# Mutating a minibinder against SCO1/SenC

The target was the electron transport protein SCO1/SenC from Roseobacteraceae.

Target sequence: MAAVSVAAIVGFVLPKYQAGRSVSEAEGGFRPAFELTDHTGSVRTSTEFEGRWKLVFFGFTNCPDICPTGLSTISEAMDGLGSKAEDVQPLFITVDPARDTPETVADYLEYFHPSVIGLTGNETQISAASKAFKVFYQRQEDPNAPDGYTMGHSSAILLFRPDGYFERTFAFDASSDEILLDLEQRL

Starting binder: QFDYTIEELRDMLEFDFEGFLYEEGITIDFDEISEDDLKELYKAMIKGSRKAQELLIKIAERLKQ

Predicted structure:
């Protein structure tokens, strides 16, 4: 009796899985366009990163937990790729441009894989980029946070194809092995 | 106050959870999630993504009833 329900659940998941993966063009039909300032102070546009897979993570330098964990996870996956890391571009995009200047982001990124490019800008540029990536963020008053506020934001790690189209997300707590194994199948 | 419409929240939350749902083998139709539940998911995500994951699992269980 219960076995039929389990079989139905599995069958129910398969069509969604195929639609989500085989028709990723419905979700991957978007190609975020942006113009931001990287951590060296150079203006960078979205098309400059085409040709490589992009691992995109939105965060901010005053983030106490999720951002360092996410970037460490990305860094470990990049290390695991060895020479294939040349085909993957990690991007860290701030949601807190008021505090995250190019210099602040550069200092922050010294703790992570050297291939990571940090991106900041003015409030308008960050708002436009977050919307293009389907990432939300919100200032949250918090007396325990530096300067009395923190930023809530989408925390998934986003994967984009070399042609700029969306491929998939990884959960914020995905392991580096999960990311590495997935990337190795695509590279 | 949200800077996003309910439809934007629905789309952005579904997008954020895509990898989590896939790895957990959870099927949920985000069009069936109520506006109140979408707002609670957003609030949970702003406070911490693990609480949002836990809430999403509970919502998925309720929708199967």
């Amino acid at each position: 009796m219960a076995a039929v329900s389990v079989a139905a659940i599995v069958g129910f998941v398969l069509p969604k899985y195929q639609a989500g993966r085989s028709v990723s063009e419905a979700e991957g039909g978007f190609r975020p366009a942006f113009e931001l300032t990287d951590h060296t102070g150079s203006v960078r546009t979205s098309t400059e990163f085409e040709g490589r897979w992009k691992l995109v993570f939105f965060g901010f330098t005053n983030c106490p937990d999720i951002c360092p964990t996410g970037l460490s996870t990305i860094s470990e996956a990049m290390d695991g790729l060895g020479s294939k890391a040349e085909d993957v571009q990690p991007l860290f995009i701030t949601v807190d441009p008021a505090r995250d200047t190019p210099e602040t982001v550069a200092d922050y990124l010294e703790y992570f894989h050297p291939s990571v490019i940090g991106l900041t800008g003015n409030e308008t540029q960050i708002s436009a980029a977050s919307k293009a990536f389907k990432v939300f963020y919100q200032r949250q008053e918090d007396p325990n946070a530096p300067d009395g506020y923190t930023m809530g934001h989408s925390s998934a790690i986003l994967l984009f194809r070399p042609d700029g189209y969306f491929e998939r997300t990884f959960a914020f707590d995905a392991s580096s092995d999960e990311i590495l194994l997935d990337l190795e199948q695509r590279l | 106050q949200f800077d996003y419409t309910i439809e934007e929240l629905r789309d952005m939350l579904e997008f954020d959870f895509e990898g989590f749902l896939y790895e957990e083998g959870i099927t949920i139709d985000f069009d069936e999630i109520s506006e109140d539940d979408l707002k609670e998911l957003y609030k949970a995500m702003i406070k911490g993504s693990r609480k949002a994951q836990e809430l999403l699992i509970k919502i998925a269980e309720r929708l199967k009833q």

All structures here were computed, so every effect on binding is a prediction rather than a measurement.

## Round 1: Tyr4 to Thr, Ile46 to Asn

The variant with Tyr4 to Thr and Ile46 to Asn was predicted to bind far more weakly than its parent, the starting design. Tyr4 had rested against target Phe136 and hydrogen-bonded to the backbone of target Tyr137, while Ile46 had covered target Phe136, Gln140 and Gly152. The variant could not be placed reliably. Its polar replacements probably covered Phe136 poorly, though neither could be blamed alone.

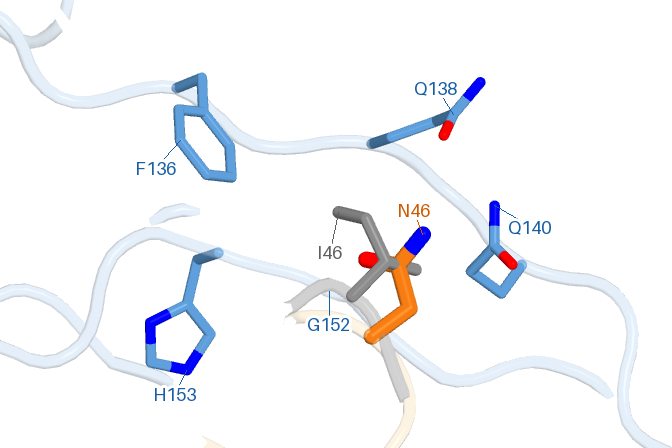
Ile46 to Asn overlaid on the parent's pose near target Phe136, Gln140 and Gly152, with the old side chain gray, the new one orange and target residues blue. Each close-up shows one of several predicted models, with close polar atoms joined by dashes; some don't hold up in repeat predictions, and the text doesn't count them.

## Round 2: Ser49 to His

With Ser49 to His in helix 3, predicted binding stayed about level, and the parent was retained. Serine had hydrogen-bonded to target Ser155 and touched Phe172. Histidine did both and also reached target Ile66 and the His153 backbone, to no evident benefit.

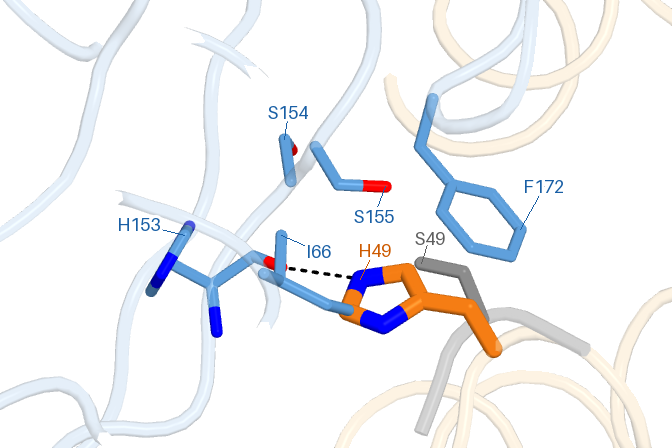
Ser49 to His beside target Ile66, His153, Ser155 and Phe172.

## Round 3: Glu18 to Phe, Phe20 to Trp

Taking on Glu18 to Phe and Phe20 to Trp in helix 1 cost the binder predicted affinity, so both were dropped. Glu18 had hydrogen-bonded to the backbone and side chain of target Thr169, whereas Phe20 had only grazed target Ala171. No dependable pose emerged. Phenylalanine's side chain cannot make those bonds, but the bulkier tryptophan may also have contributed.

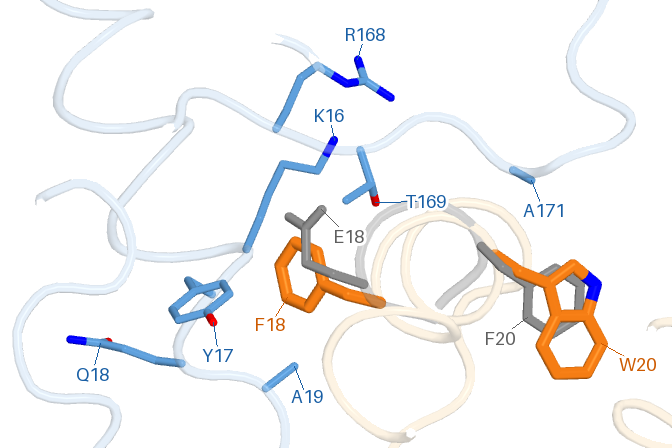
Glu18 to Phe and Phe20 to Trp near target Arg168, Thr169 and Ala171.

## Round 4: Gly19 to Tyr, Gln53 to Arg

The variant combining Gly19 to Tyr and Gln53 to Arg had weaker modelled binding than the parent and was discarded. The Gly19 backbone had hydrogen-bonded to target Thr169, which tyrosine merely brushed. Gln53 had leaned on target Phe172, while arginine found no stable partner. The binder shifted, gaining contacts with target Lys131 and Phe136 but losing the hydrogen bonds from its Asp16 and Glu18, perhaps because the tyrosine needed more room.

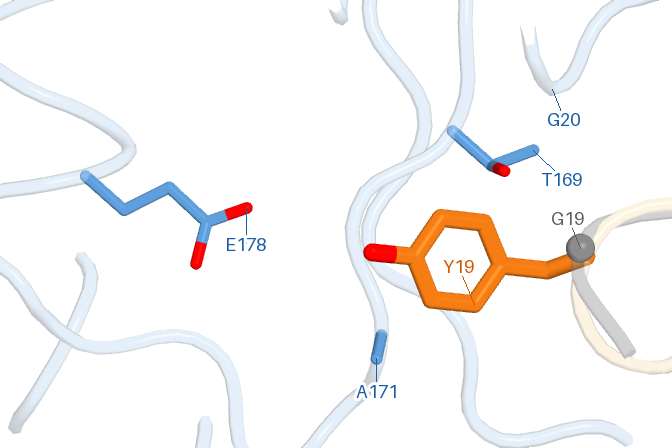
Gly19 to Tyr near target Thr169 and Ala171, with the parent overlaid on the new pose.

## Round 5: Glu8 to Lys

When helix 1 received Glu8 to Lys, predicted binding fell sharply, and the parent stayed. Glu8 had only skimmed target Lys131, and the variant had no trustworthy pose. Repulsion between the lysines was plausible, but so light a contact did not explain so large a loss.

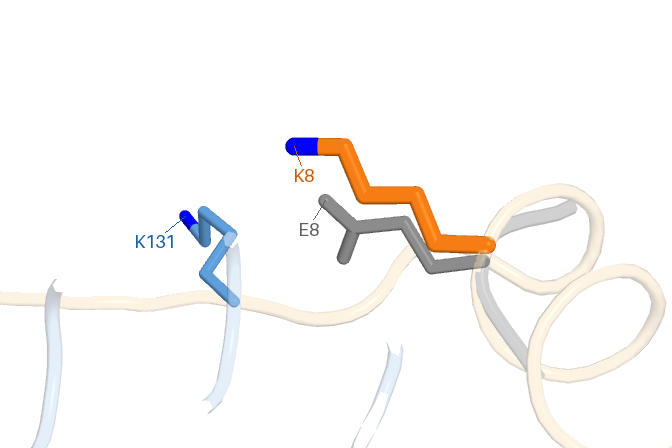
Glu8 to Lys overlaid on the parent's pose beside target Lys131.

## Round 6: Gln1 to Glu

Changing Gln1 to Glu made little difference to computed binding and was not kept. A backbone hydrogen bond to target Gln138 faded to a glancing contact, suggesting that the binder's N-terminal residue contributed little.

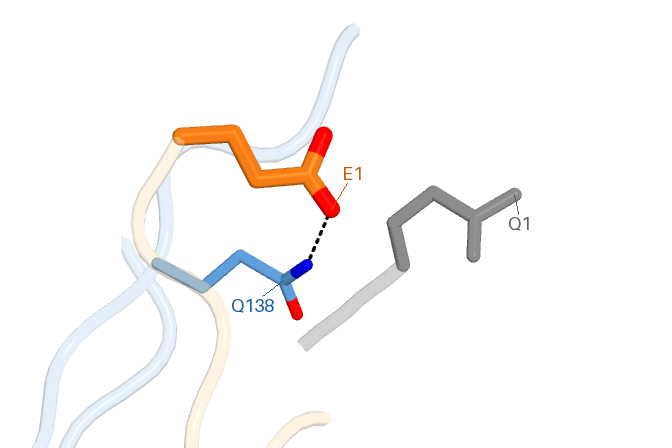
Gln1 to Glu near target Gln138, with the parent overlaid on the new pose.

## Round 7: Gln53 to Lys

The Gln53 to Lys variant was predicted to bind more weakly than the parent and was set aside. This helix 3 position exchanged packing against target Phe172 for a salt bridge to target Asp173. Binder Ser49 also lost its hydrogen bond to target Ser155. An exposed charge pair competes with water, so it may not have repaid those losses.

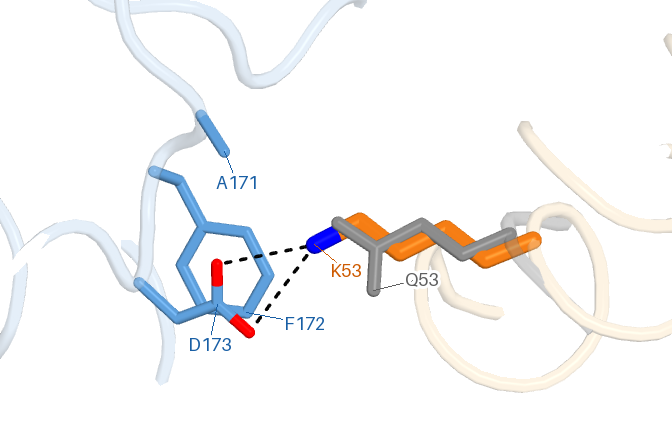
Gln53 to Lys beside target Phe172 and Asp173.

## Round 8: Met12 to Asp

With Met12 to Asp in helix 1, predicted binding dropped steeply, leaving the parent in place. Methionine had lain across target Lys134, Val135 and Phe136, and the variant gave no reliable pose. A short, charged side chain probably left this largely nonpolar patch uncovered and was costly to bury.

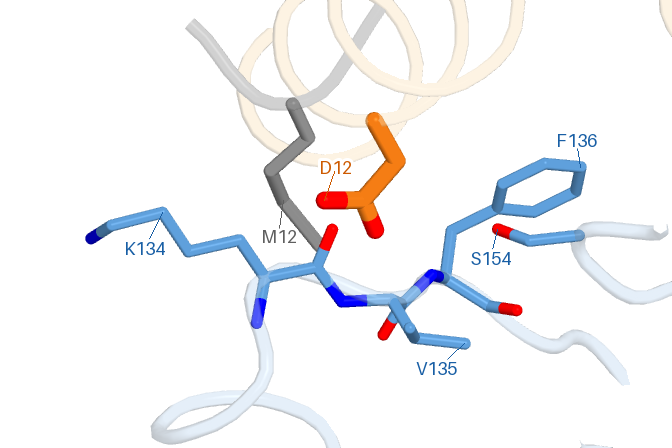
Met12 to Asp facing target Lys134, Val135 and Phe136.

## Round 9: Ser49 to Pro

Introducing Ser49 to Pro improved predicted binding, and this variant became the parent. Proline gave up the hydrogen bond to target Ser155 and nestled against target Ile66, Ser155 and Phe172, while binder Asp16 gained contact with target Ser154. Histidine had produced those contacts too, so they did not explain the gain. Proline's compact, nonpolar ring may have fitted better or stiffened the backbone.

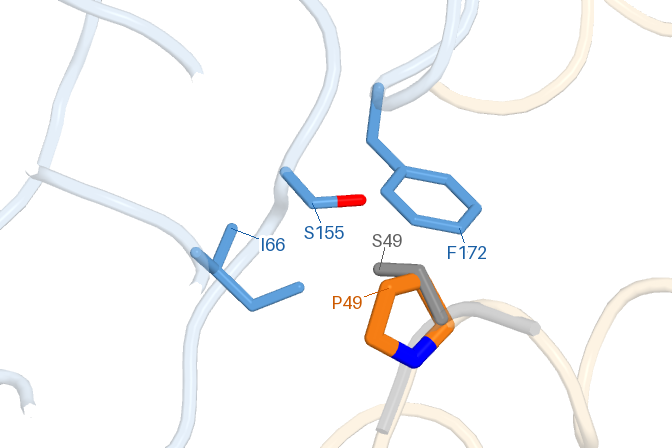
Ser49 to Pro among target Ile66, Ser155 and Phe172.

## Round 10: Met12 to Tyr

The Met12 to Tyr variant showed stronger computed binding than the Pro49 parent and replaced it. In that parent, methionine had touched target Lys134 and Phe136, and tyrosine reached Val135 as well. Binder Asp16 traded its contact with target Ser154 for a backbone hydrogen bond to target Thr169, and binder Phe20 settled against target Ala171. Together with the aspartate result, this suggested that the patch preferred a broad, uncharged side chain.

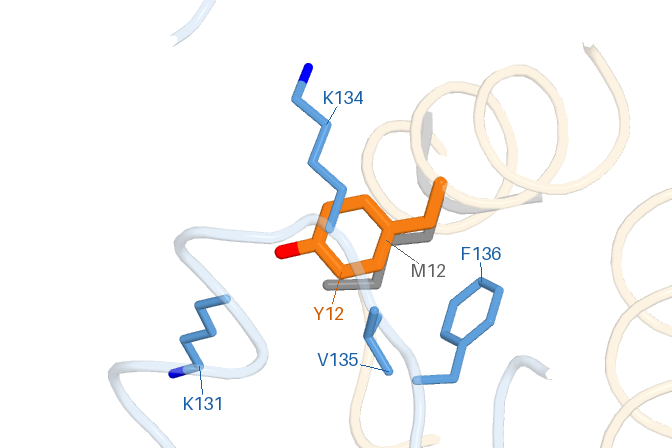
Met12 to Tyr against target Lys134, Val135 and Phe136.

## Round 11: Arg50 to Ile

After Arg50 to Ile in helix 3, predicted binding went down, and the mutation was dropped. Isoleucine still met target Phe172 but lacked arginine's salt bridge to target Asp173. The newly gained contacts of binder Asp16 and Phe20 also vanished. Either the missing charge or the branched shape could have been responsible.

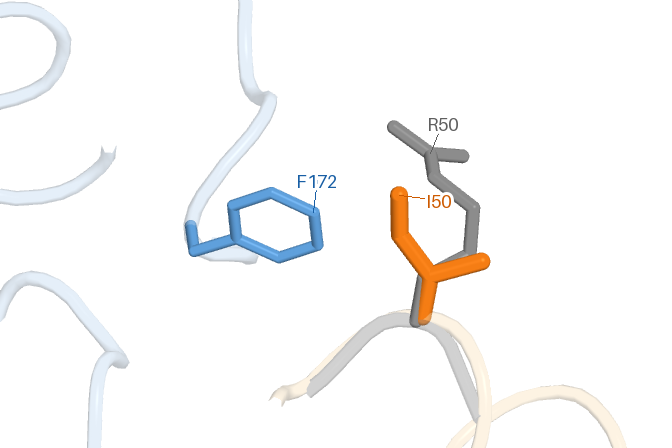
Arg50 to Ile beside target Phe172, with the parent overlaid on the new pose.

## Round 12: Asp16 to Gln

Giving helix 1 the Asp16 to Gln mutation brought a large loss of predicted binding, so aspartate stayed. It had hydrogen-bonded to the backbone of target Ser155 and Ala156 and, through its own backbone, to target Thr169. Glutamine kept only the Ala156 bond, adding one to the target Lys134 backbone and touching Ser154. A short carboxylate probably suited this target loop better than a longer, neutral amide.

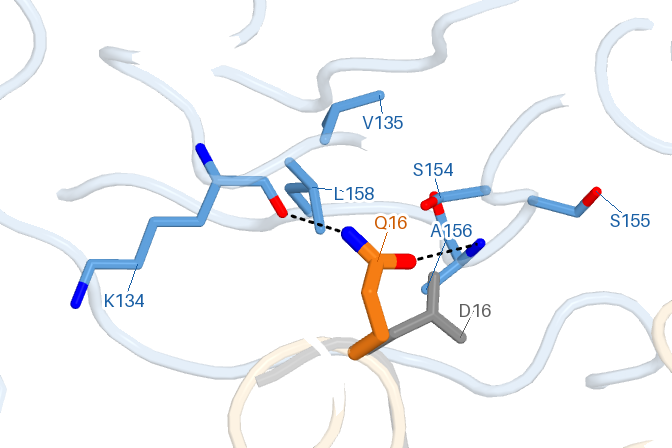
Asp16 to Gln near target Lys134, Ser154, Ser155 and Ala156.

## Round 13: Glu18 to Gln

The Glu18 to Gln variant was on par with the parent in predicted binding and was not adopted. Glutamine still lay against target Arg168 and bonded to the Thr169 backbone, losing only the bond to that residue's side chain. Neither that bond nor the negative charge seemed essential.

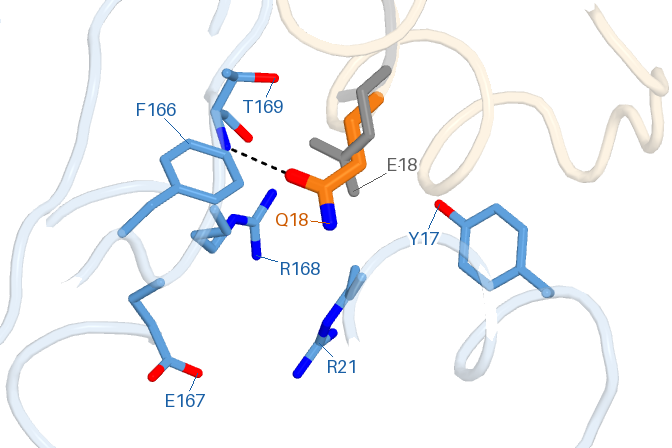
Glu18 to Gln beside target Arg168 and Thr169.

## Round 14: Phe15 to Ile, Arg50 to Met

With Phe15 to Ile and Arg50 to Met, predicted binding went up, and both were carried forward. In helix 1, Ile15 retained phenylalanine's contacts with target Phe30 and Phe166, let go of Lys134 and gained a backbone hydrogen bond to Thr169. Met50 lost the salt bridge to target Asp173 and hardly reached Phe172, so that bridge was dispensable here. The smaller Ile15 may have seated the helix better, but neither mutation was tested alone.

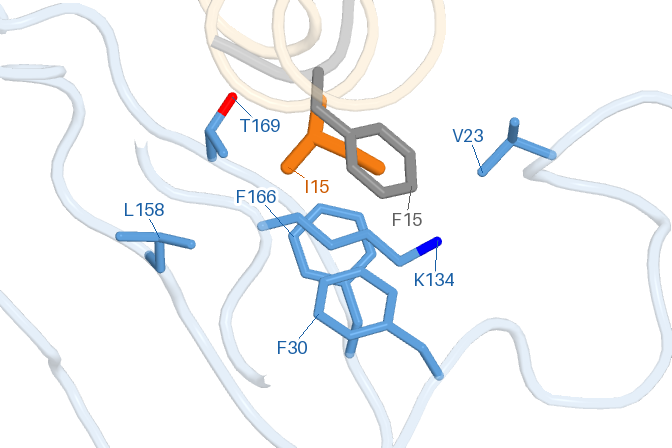
Phe15 to Ile among target Phe30, Lys134, Phe166 and Thr169.

## Round 15: Asp11 to Glu, Leu13 to Phe

Adding Asp11 to Glu and Leu13 to Phe left modelled binding essentially unchanged, and the parent stood. Both helix 1 mutations preserved the existing chemistry: position 11 still formed a salt bridge with target Lys134, and position 13 still pressed against target Phe136.

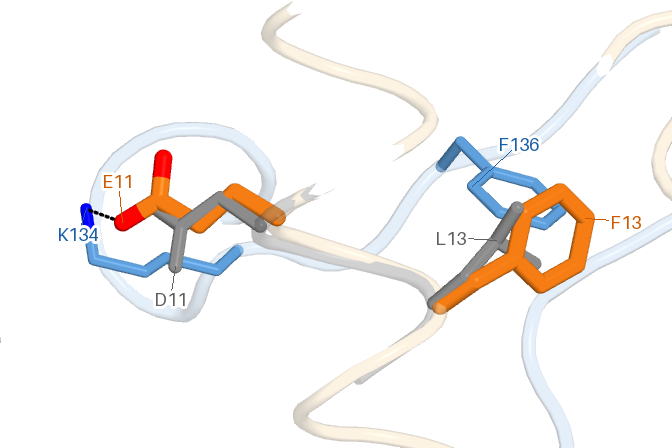
Asp11 to Glu and Leu13 to Phe beside target Lys134 and Phe136.

## Round 16: Met45 to Ile

The Met45 to Ile variant roughly matched the parent in predicted binding and was not kept. From helix 2, methionine had packed against target Phe136 and Ser154, whereas isoleucine only brushed them and His153. Other binder residues around Phe136 may have made that packing redundant.

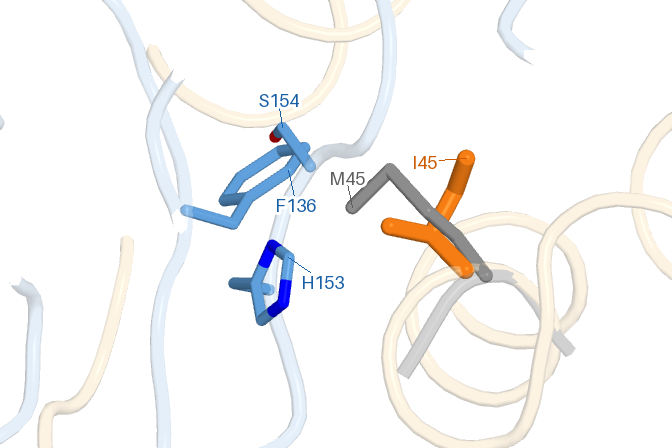
Met45 to Ile near target Phe136, His153 and Ser154.

## What the target wants from a binder

The best design carried Met12 to Tyr, Phe15 to Ile, Ser49 to Pro and Arg50 to Met. It was predicted to bind far better than the start, with a confidently modelled interface.

Final binder: QFDYTIEELRDYLEIDFEGFLYEEGITIDFDEISEDDLKELYKAMIKGPMKAQELLIKIAERLKQ

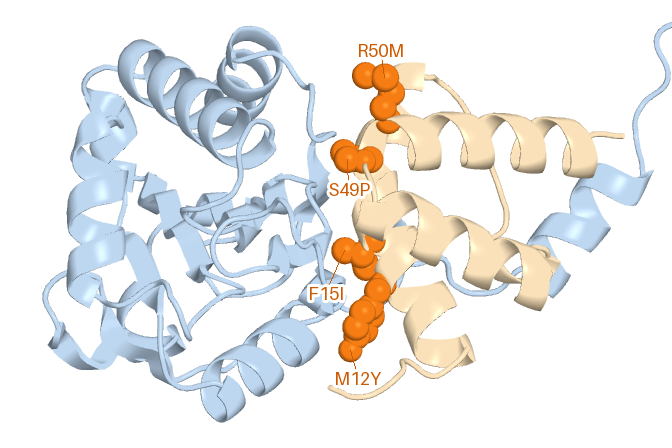
The final complex, with the target pale blue, the binder pale orange and the mutated side chains as orange spheres.

The predictions favored nonpolar and aromatic cover over target Phe136, supplied by binder Tyr4, Leu9, Tyr12, Leu13, Tyr42 and Met45. They also favored a hydrophobic residue at position 15 against target Phe30 and Phe166, proline at 49 beside target Ile66 and Phe172, and glutamine at 53 against that same Phe172.

On the polar side, the preferred design had aspartate at 16 against the target Ala156 backbone, with Glu18 and Gly19 hydrogen-bonding to target Thr169. Glutamine was tolerated at 18, and either acid at 11 paired with target Lys134.

The predictions argued against aspartate at 12, glutamine at 16, lysine at 8 or 53, and isoleucine at 50. They also disfavored small polar residues at 4 and 46 and added aromatic bulk at 18 to 20, although those were tested only in double mutants.